Student: What are the target and the starting antibody?

Tutor: The target is a DUF4258 domain-containing protein from the Microgenomates group: MPRYVYTLHAQLKLKKESAAKLGINKIKIEKIIQYPEALDESEKPVIIAIGKLTETLSLNVPYRKVKDKVRIITFYPARRGRYESKILSGR

The starting Fv is: VH: EVQLQQSGAELVRAGSSVKMSCKASGYTFTDHYMNWVKQRPGQGLEWIGYINADDGDTKYNEKFKGKTTLTVDKSSSTAYMQLRSLTSEDSAVYFCARMFGRDPLFLFTYWGQGTTLTVSS VL: DIQMTQTTSSLSASLGDRVTISCRASQDIEGSLNWYQQKPDGTVKLLIYYADLLQSGVPSRFSGSGSGTDYSLTISNLEQEDIATYFCQQSSSGPATFGGGTKLEIK

Backbone model:
């Protein structure tokens, strides 16, 4: 398993009540990176992993690999379906 | 490679309007927000607003509401900014800037070369 | 709106020097701080995002640091191509706002 390293921004965001209300934690974030429903590679070397958060929301996780580490830059919810249908057509 | 090519310099009279363009290439235009930024000496950089290139949804800095209209033409991968009722305060360099990712994170990863606007009395 | 302040408007240094440019936010921006370089010809590039992450293609002599309200950009081993104006910008809360810029000159 790779080593996951979170930015200060991402660490602080994980402590917020809004993250807890949506069930966002490190386990969810890391699982989405390992088993994404889709990837947005338009910002290489940053990759945005996209996975299910709720029936109406996806969780987007921008990250980059540096040596043997995966650096989590941030995370944010977005409307489900916006990315899944467009990523395949935009590639 | 991502490129944002802006239209040429404009010299216009006070009271008139101007429309400048930002042509995008090297990425899927409809997947990103396009932003506009004003630069005047002494006032630094000011964010004007963004437009979602997919559905045309806009958000404006309150300072620029009523002054500015943002539009896109998906078929030409071009974003436009119109400024109305021009005064000398509108003389500046205007940049388009593509936002990181598919949501409005306000991280401007690629910038156009700028369009200089000079408003004459 | 979050006000971003760069109190040093211009700075002179010699080739090979280490230079630090400061940026202060009017409130805690929790590391949501980006740095941009504007060359004399007017072109603008992203250098640093989320306080300390280096954009692809930016030399490693550039680094960022800070937290809370206080942030800085450091350029080590200053080179001629580093003549530019440097702007900070917060992305914590809309509208996005920029510092007034710090013009770097090489003597």
């Amino acid at each position: 398993m790779p080593r996951y390293v979170y930015t200060l921004h991402a660490q602080l965001k994980l402590k917020k009540e809004s993250a807890a209300k949506l069930g966002i934690n490190k386990i969810k974030i890391e699982k989405i990176i390992q088993y994404p429903e889709a990837l947005d590679e338009s910002e290489k070397p940053v990759i945005i992993a996209i996975g299910k958060l709720t029936e109406t929301l996806s969780l987007n996780v921008p990250y980059r690999k540096v040596k043997d580490k995966v650096r989590i830059i941030t995370f944010y919810p977005a409307r489900r379906g916006r990315y899944e249908s467009k990523i395949l057509s935009g590639r | 490679e991502v490129q944002l090519q802006q239209s040429g310099a404009e010299l216009v009279r006070a009271g008139s309007s101007v429309k400048m363009s930002c042509k995008a290439s090297g990425y899927t235009f409809t997947d990103h927000y396009m932003n506009w930024v004003k630069q005047r000496p002494g006032q630094g950089l000011e964010w004007i607003g963004y437009i979602n290139a997919d559905d045309g949804d806009t958000k404006y800095n309150e300072k620029f509401k009523g002054k500015t209209t943002l539009t896109v033409d998906k078929s030409s991968s071009t974003a436009y900014m119109q400024l109305r009722s021009l005064t000398s305060e509108d003389s500046a360099v205007y940049f388009c800037a593509r936002m990181f990712g598919r949501d409005p994170l306000f991280l401007f990863t690629y910038w156009g070369q700028g369009t200089t606007l000079t408003v004459s009395s | 709106d979050i006000q971003m302040t760069q109190t040093t408007s211009s700075l002179s240094a010699s080739l090979g020097d280490r230079v630090t440019i400061s940026c202060r936010a009017s409130q805690d921006i929790e590391g949501s701080l980006n740095w941009y370089q504007q060359k004399p010809d007017g072109t603008v590039k992203l250098l640093i995002y989320y306080a300390d992450l280096l954009q692809s293609g930016v030399p490693s002599r550039f680094s960022g640091s800070g937290s809370g309200t206080d942030y800085s950009l450091t350029i080590s081993n200053l080179e001629q191509e580093d003549i530019a104006t440097y702007f900070c910008q917060q992305s914590s809360s809309g509208p996005a706002t920029f510092g007034g810029g710090t013009k770097l000159e090489i003597k």

Student: Where do they meet?

Tutor: Heavy-chain (HC) CDR-H3 reaches the target's Asp40, Glu43, Val46, Ile48 and Tyr76. The light chain (LC) covers helical His9 and Leu12, along with Arg64, Arg71 and Ile73. Numbering is sequential along each chain, and residues without HC or LC are the target's. All structures and binding outcomes here are computed, not measured. Each round mutates the template, the best design so far.

Student: How is LC p.Leu53Tyr predicted to fare against the template?

Tutor: Far worse. In CDR-L2, LC Leu53 rests against Arg71 and Ile73. The variant has no reliable pose, so crowding by the larger ring is only a guess.

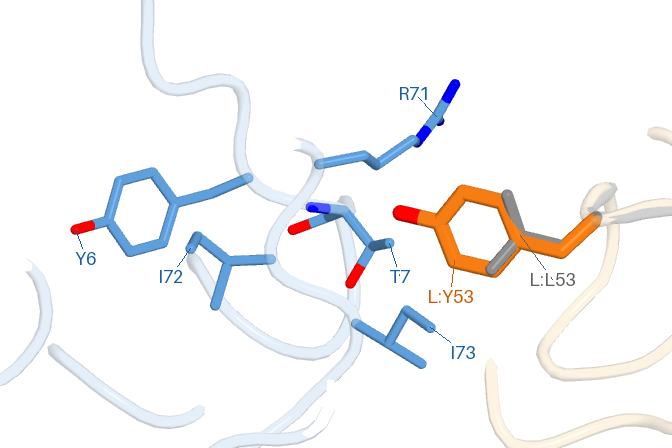
LC p.Leu53Tyr overlaid on the earlier pose near Arg71 and Ile73, with the old side chain gray, the new orange and target residues blue. These views use one predicted model apiece and draw its polar contacts as dashes; the discussion ignores those that don't recur across predictions.

Student: True or false: with HC p.His32Leu, predicted binding falls below the template's.

Tutor: True, it is weaker. This CDR-H1 histidine grazes Ser42 and Glu43, and leucine grazes only Glu43. Elsewhere, HC Asp103 loses its hydrogen bond to Asn60 and LC Tyr50 leaves Thr74. A hydrocarbon probably suits this polar loop poorly.

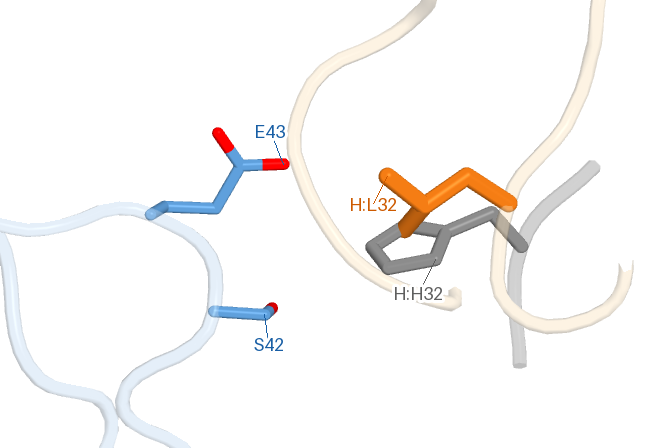
HC p.His32Leu beside Ser42 and Glu43.

Student: What affinity change is expected for HC p.Asp31Trp?

Tutor: An increase, so this becomes the template. The CDR-H1 aspartate skims Lys86 and Gly90, while tryptophan skims Ser42 and Lys86. Such faint contacts don't explain the gain.

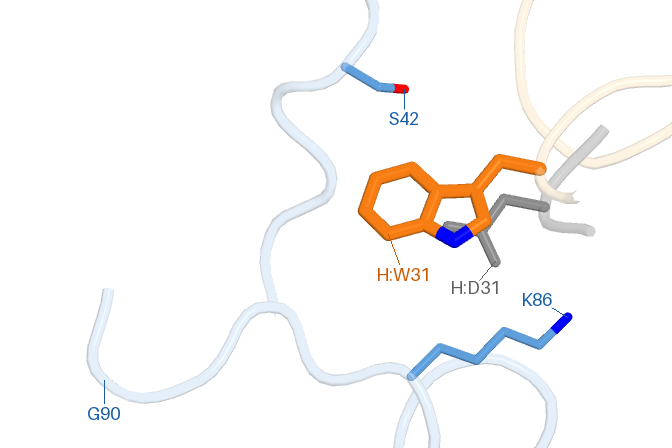
HC p.Asp31Trp with Ser42, Lys86 and Gly90.

Student: Report the expected outcome of HC p.His32Lys.

Tutor: Likely improved, and it is carried forward. Where histidine only brushes the loop, lysine hydrogen-bonds to Ser42 and forms a salt bridge with Glu43. Its long, positively charged side chain seems to supply the complement that leucine cannot.

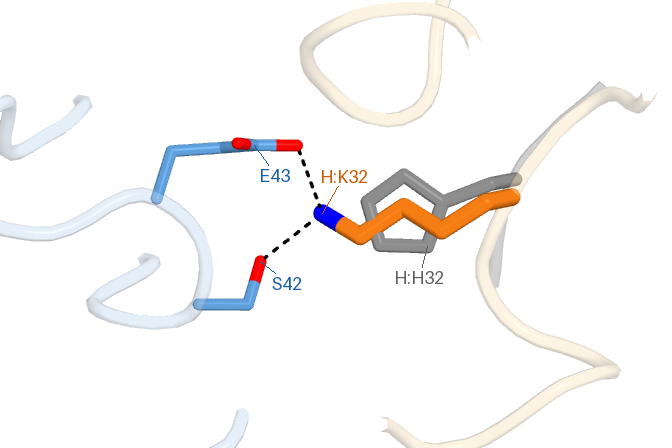
HC p.His32Lys beside Ser42 and Glu43.

Student: How do HC p.Thr28Tyr, HC p.Leu107Ile and LC p.Ser56Asp fare together?

Tutor: Worse, by prediction. Neither HC position holds a lasting contact before or after. LC Asp56 keeps serine's packing on Pro45 and adds a salt bridge to Arg64, while HC Lys32 gains one to Asp40. However, hydrogen bonds from HC Asp103 to Tyr76 and LC Ser32 to His9 disappear. New charge pairs don't guarantee a better interface.

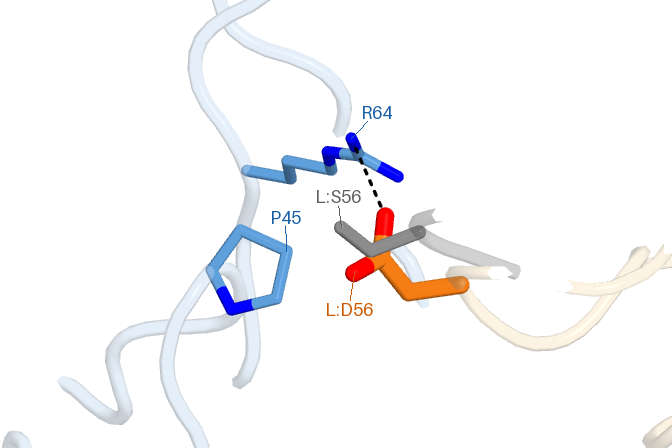
LC p.Ser56Asp with Pro45 and Arg64.

Student: True or false: HC p.Asp54Ile, HC p.Thr109Ile and LC p.Asp52Glu together weaken predicted binding.

Tutor: False; it strengthens, and all three join the template. HC 54, in CDR-H2, gives up its salt bridge to Lys86, and HC 109 still just grazes Glu43. LC 52 trades a salt bridge to Arg71 for packing on Thr7 and a hydrogen bond to the Leu8 backbone, while LC Glu30 gains a backbone hydrogen bond to His9. Glutamate's extra reach may help, but no mutation can be credited alone.

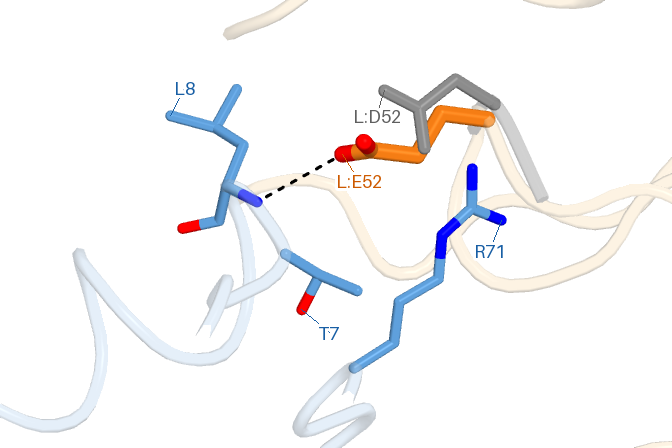
LC p.Asp52Glu with Thr7, Leu8 and Arg71.

Student: What affinity change is expected from HC p.Ile54Asp, HC p.Asp103Pro and LC p.Glu52Asp?

Tutor: A large decrease. HC Asp54 forms salt bridges with Arg82 and Lys86, but LC Asp52 lets go of Thr7 and Leu8. In CDR-H3, HC Asp103 hydrogen-bonds to Asn60 and Tyr76 and pairs with Arg82, and proline does none of this. Losing that polar network is a plausible cause, though it isn't isolated.

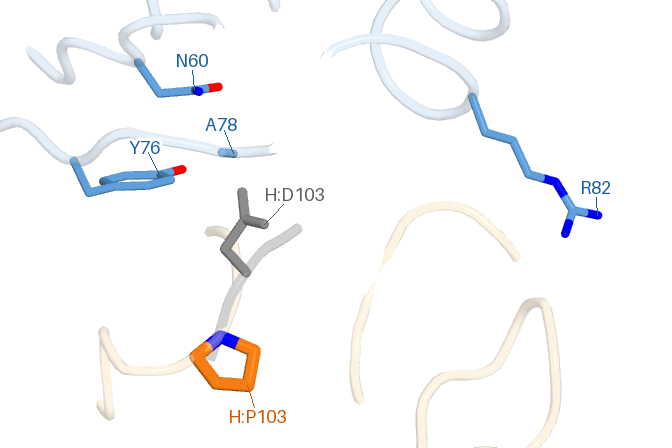
HC p.Asp103Pro with Asn60, Tyr76 and Arg82.

Student: Report the expected outcome of HC p.Thr30Ser, HC p.Leu105Tyr and LC p.Gly31Leu.

Tutor: Likely much impaired. HC 30 stays out of contact, and LC Leu31 packs against His9, which glycine hardly reaches. But HC Tyr105 loses leucine's packing on Tyr76, and HC Asp103 loses its hydrogen bond there. The added bulk may unsettle CDR-H3.

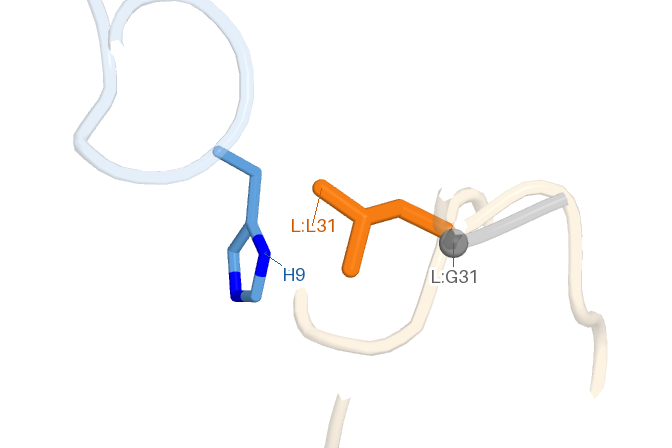
LC p.Gly31Leu beside His9, with the old binder overlaid on the new pose.

Student: How does the model rate HC p.Met99Tyr, HC p.Phe100Tyr and HC p.Gly101Ser?

Tutor: Far worse, with no dependable pose. In the template, HC Met99 grazes Glu43, HC Phe100 lies against Glu43, Val46 and Ile48, and the HC Gly101 backbone hydrogen-bonds to Glu43. This stretch may have little room for added atoms.

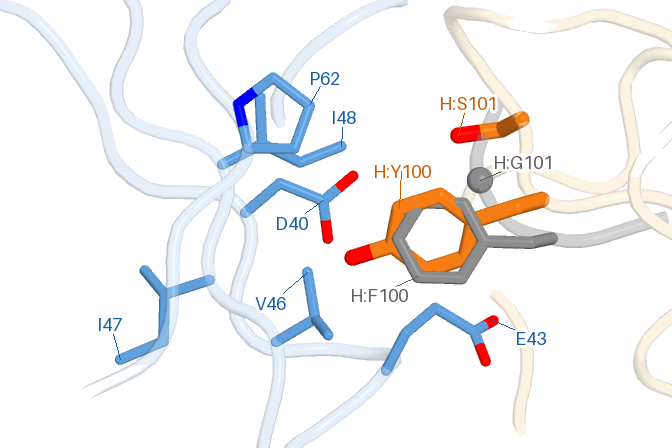
HC p.Phe100Tyr and HC p.Gly101Ser near Glu43, Val46 and Ile48.

Student: True or false: HC p.Met99His, HC p.Asp103Tyr and LC p.Tyr50His together lower predicted affinity.

Tutor: True, by a lot. HC 99 still only skims Glu43. HC Tyr103 loses aspartate's polar bonds and scarcely meets Tyr76. In CDR-L2, LC His50 keeps tyrosine's contacts with His9 and Thr74 but loses Ile73. Either loss could matter.

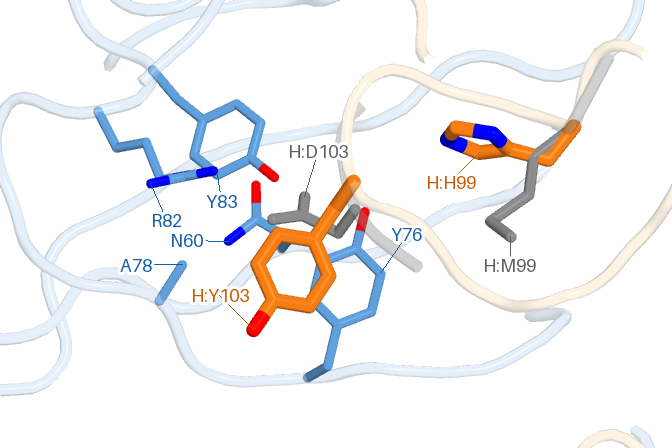
HC p.Asp103Tyr and HC p.Met99His, with Asn60, Tyr76 and Arg82.

Student: What affinity change is expected for LC p.Tyr49Phe?

Tutor: None to speak of, so the template stands. Either ring at this framework position packs against Ile73, suggesting the hydroxyl is dispensable.

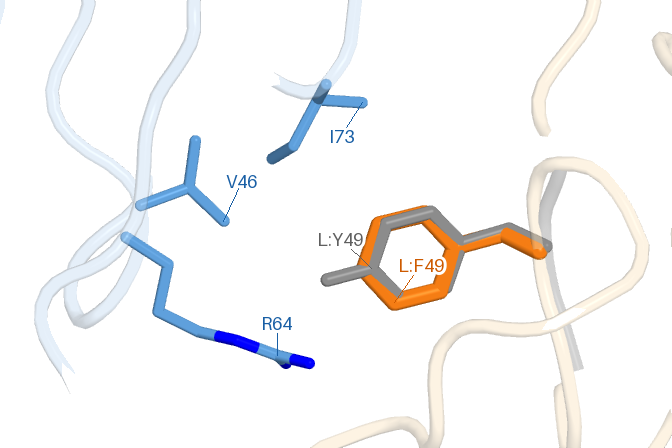
LC p.Tyr49Phe with Val46, Arg64 and Ile73.

Student: Report the expected outcome of HC p.Ile54Phe.

Tutor: Likely comparable, and isoleucine stays. Phenylalanine leans on Lys86 where isoleucine has no lasting partner, but touching that flexible side chain apparently adds little.

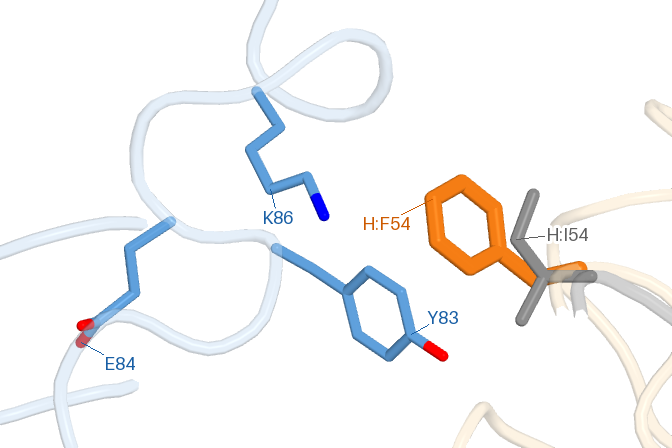
HC p.Ile54Phe near Tyr83, Glu84 and Lys86.

Student: How is LC p.Leu54Asp predicted to fare?

Tutor: About equally, so it isn't kept. Both residues hydrogen-bond to Arg64 through their backbone, which probably explains why the side chain swap matters so little.

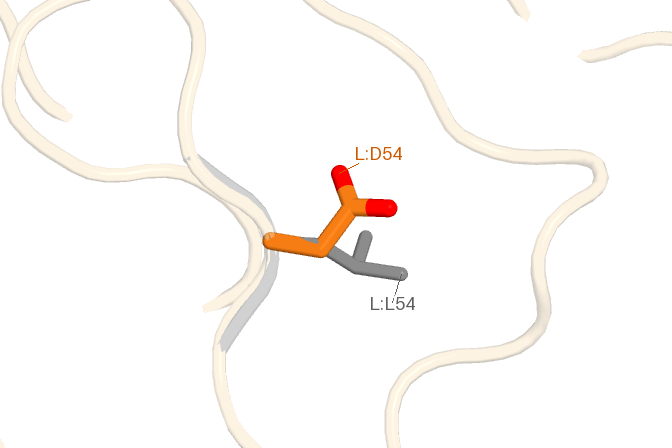
LC p.Leu54Asp, with no target residue close enough to draw.

Student: True or false: reverting with HC p.Trp31Asp weakens predicted binding.

Tutor: False; it holds about level. Tryptophan's packing on Ser42 goes, aspartate finds no steady partner, and HC Arg102 gains a hydrogen bond to the Lys86 backbone. Tryptophan stays, but its earlier benefit seems to depend on the surrounding sequence.

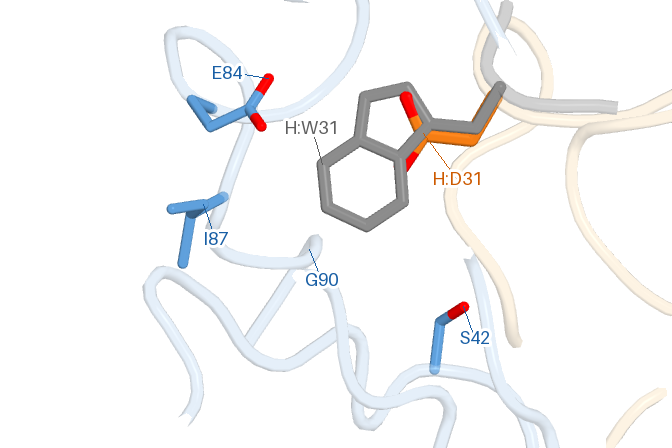
HC p.Trp31Asp with Ser42, Glu84 and Ile87.

Student: What affinity change is expected from HC p.Phe100Tyr, HC p.Ile109Gln and LC p.Leu54Tyr?

Tutor: A large decrease. HC 109 still brushes Glu43, and LC 54 keeps its backbone bond. HC Tyr100 retains Glu43 and Val46 but loses Ile48, and LC Glu30 leaves Leu12. A hydroxyl may sit badly in that hydrophobic patch. Both variants containing HC Tyr100 fare poorly, though both carry other mutations.

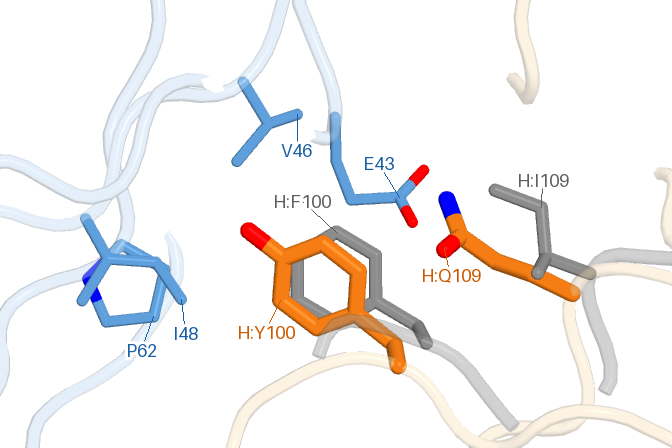
HC p.Phe100Tyr and HC p.Ile109Gln, with Glu43, Val46 and Ile48.

Student: Report the expected outcome of HC p.Arg102Tyr, HC p.Asp103Gly and LC p.Tyr49His.

Tutor: Likely much impaired. HC 102 trades Asp40 and Arg82 for a backbone bond to Tyr76 and packing on Tyr83. HC Gly103 has no side chain to sustain the polar network, and LC His49 hardly reaches Ile73. The blame can't be divided.

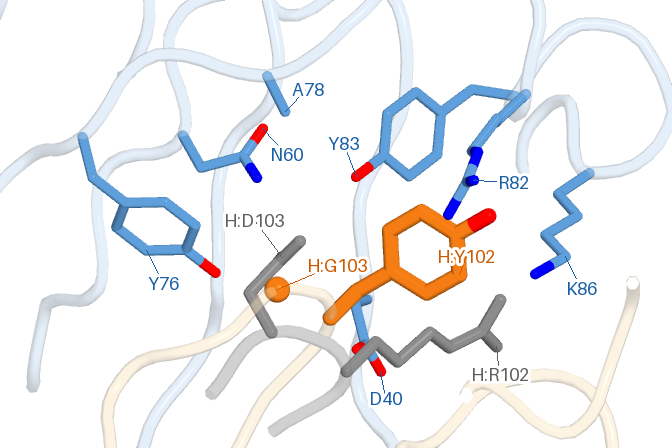
HC p.Arg102Tyr and HC p.Asp103Gly among Asp40, Asn60, Tyr76, Arg82 and Tyr83.

Student: How is LC p.Tyr50Asn predicted to fare?

Tutor: Far worse. Tyrosine spans His9, Ile73 and Thr74, whereas asparagine keeps only His9. LC Tyr49 also loses Ile73, and LC Ser32 its hydrogen bond to His9. The large ring appears to seat its neighbours too.

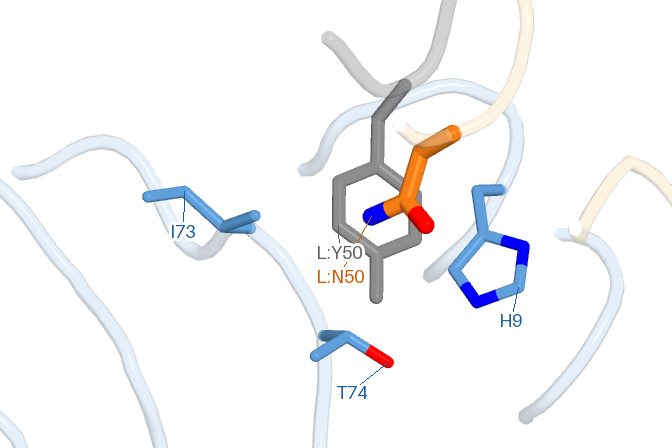
LC p.Tyr50Asn with His9, Ile73 and Thr74.

Student: Which design is best overall?

Tutor: The one carrying HC p.Asp31Trp, HC p.His32Lys, HC p.Asp54Ile, HC p.Thr109Ile and LC p.Asp52Glu. It has a confidently modelled interface and is predicted to bind far better than the start: VH: EVQLQQSGAELVRAGSSVKMSCKASGYTFTWKYMNWVKQRPGQGLEWIGYINAIDGDTKYNEKFKGKTTLTVDKSSSTAYMQLRSLTSEDSAVYFCARMFGRDPLFLFIYWGQGTTLTVSS VL: DIQMTQTTSSLSASLGDRVTISCRASQDIEGSLNWYQQKPDGTVKLLIYYAELLQSGVPSRFSGSGSGTDYSLTISNLEQEDIATYFCQQSSSGPATFGGGTKLEIK

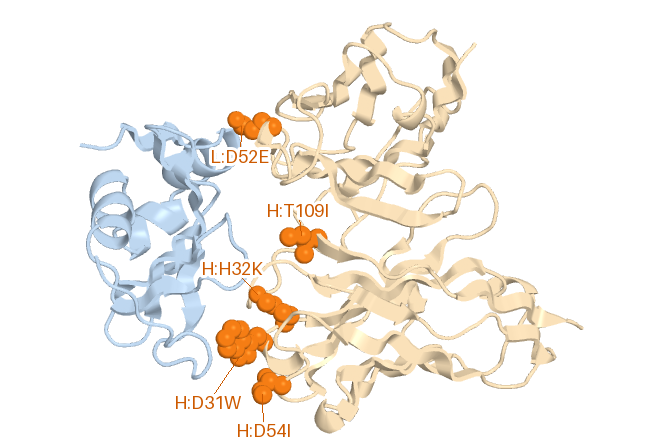
The final complex, target pale blue and binder pale orange, with side chains that differ from the start as orange spheres.

Student: So what does this target want from a binder?

Tutor: The predictions favor a positive hydrogen-bond donor at HC 32 for Ser42 and Glu43, alongside the salt bridge from HC Arg98 to Glu43. They also favor a large aromatic at LC 50 across His9, Ile73 and Thr74, leucine at LC 53, and tyrosine or phenylalanine at LC 49.

Evidence from combined mutations is less certain. It supports phenylalanine at HC 100 against Val46 and Ile48, aspartate at HC 103 for Asn60, Tyr76 and Arg82, and glutamate at LC 52 reaching Thr7 and Leu8. It also supports keeping HC Gly101, HC Arg102 and HC Leu105. HC 31, HC 54 and LC 54 tolerate some variation.

Avoid leucine at HC 32, tyrosine at LC 53, a smaller residue at LC 50, and peripheral salt bridges gained at the expense of the central contacts.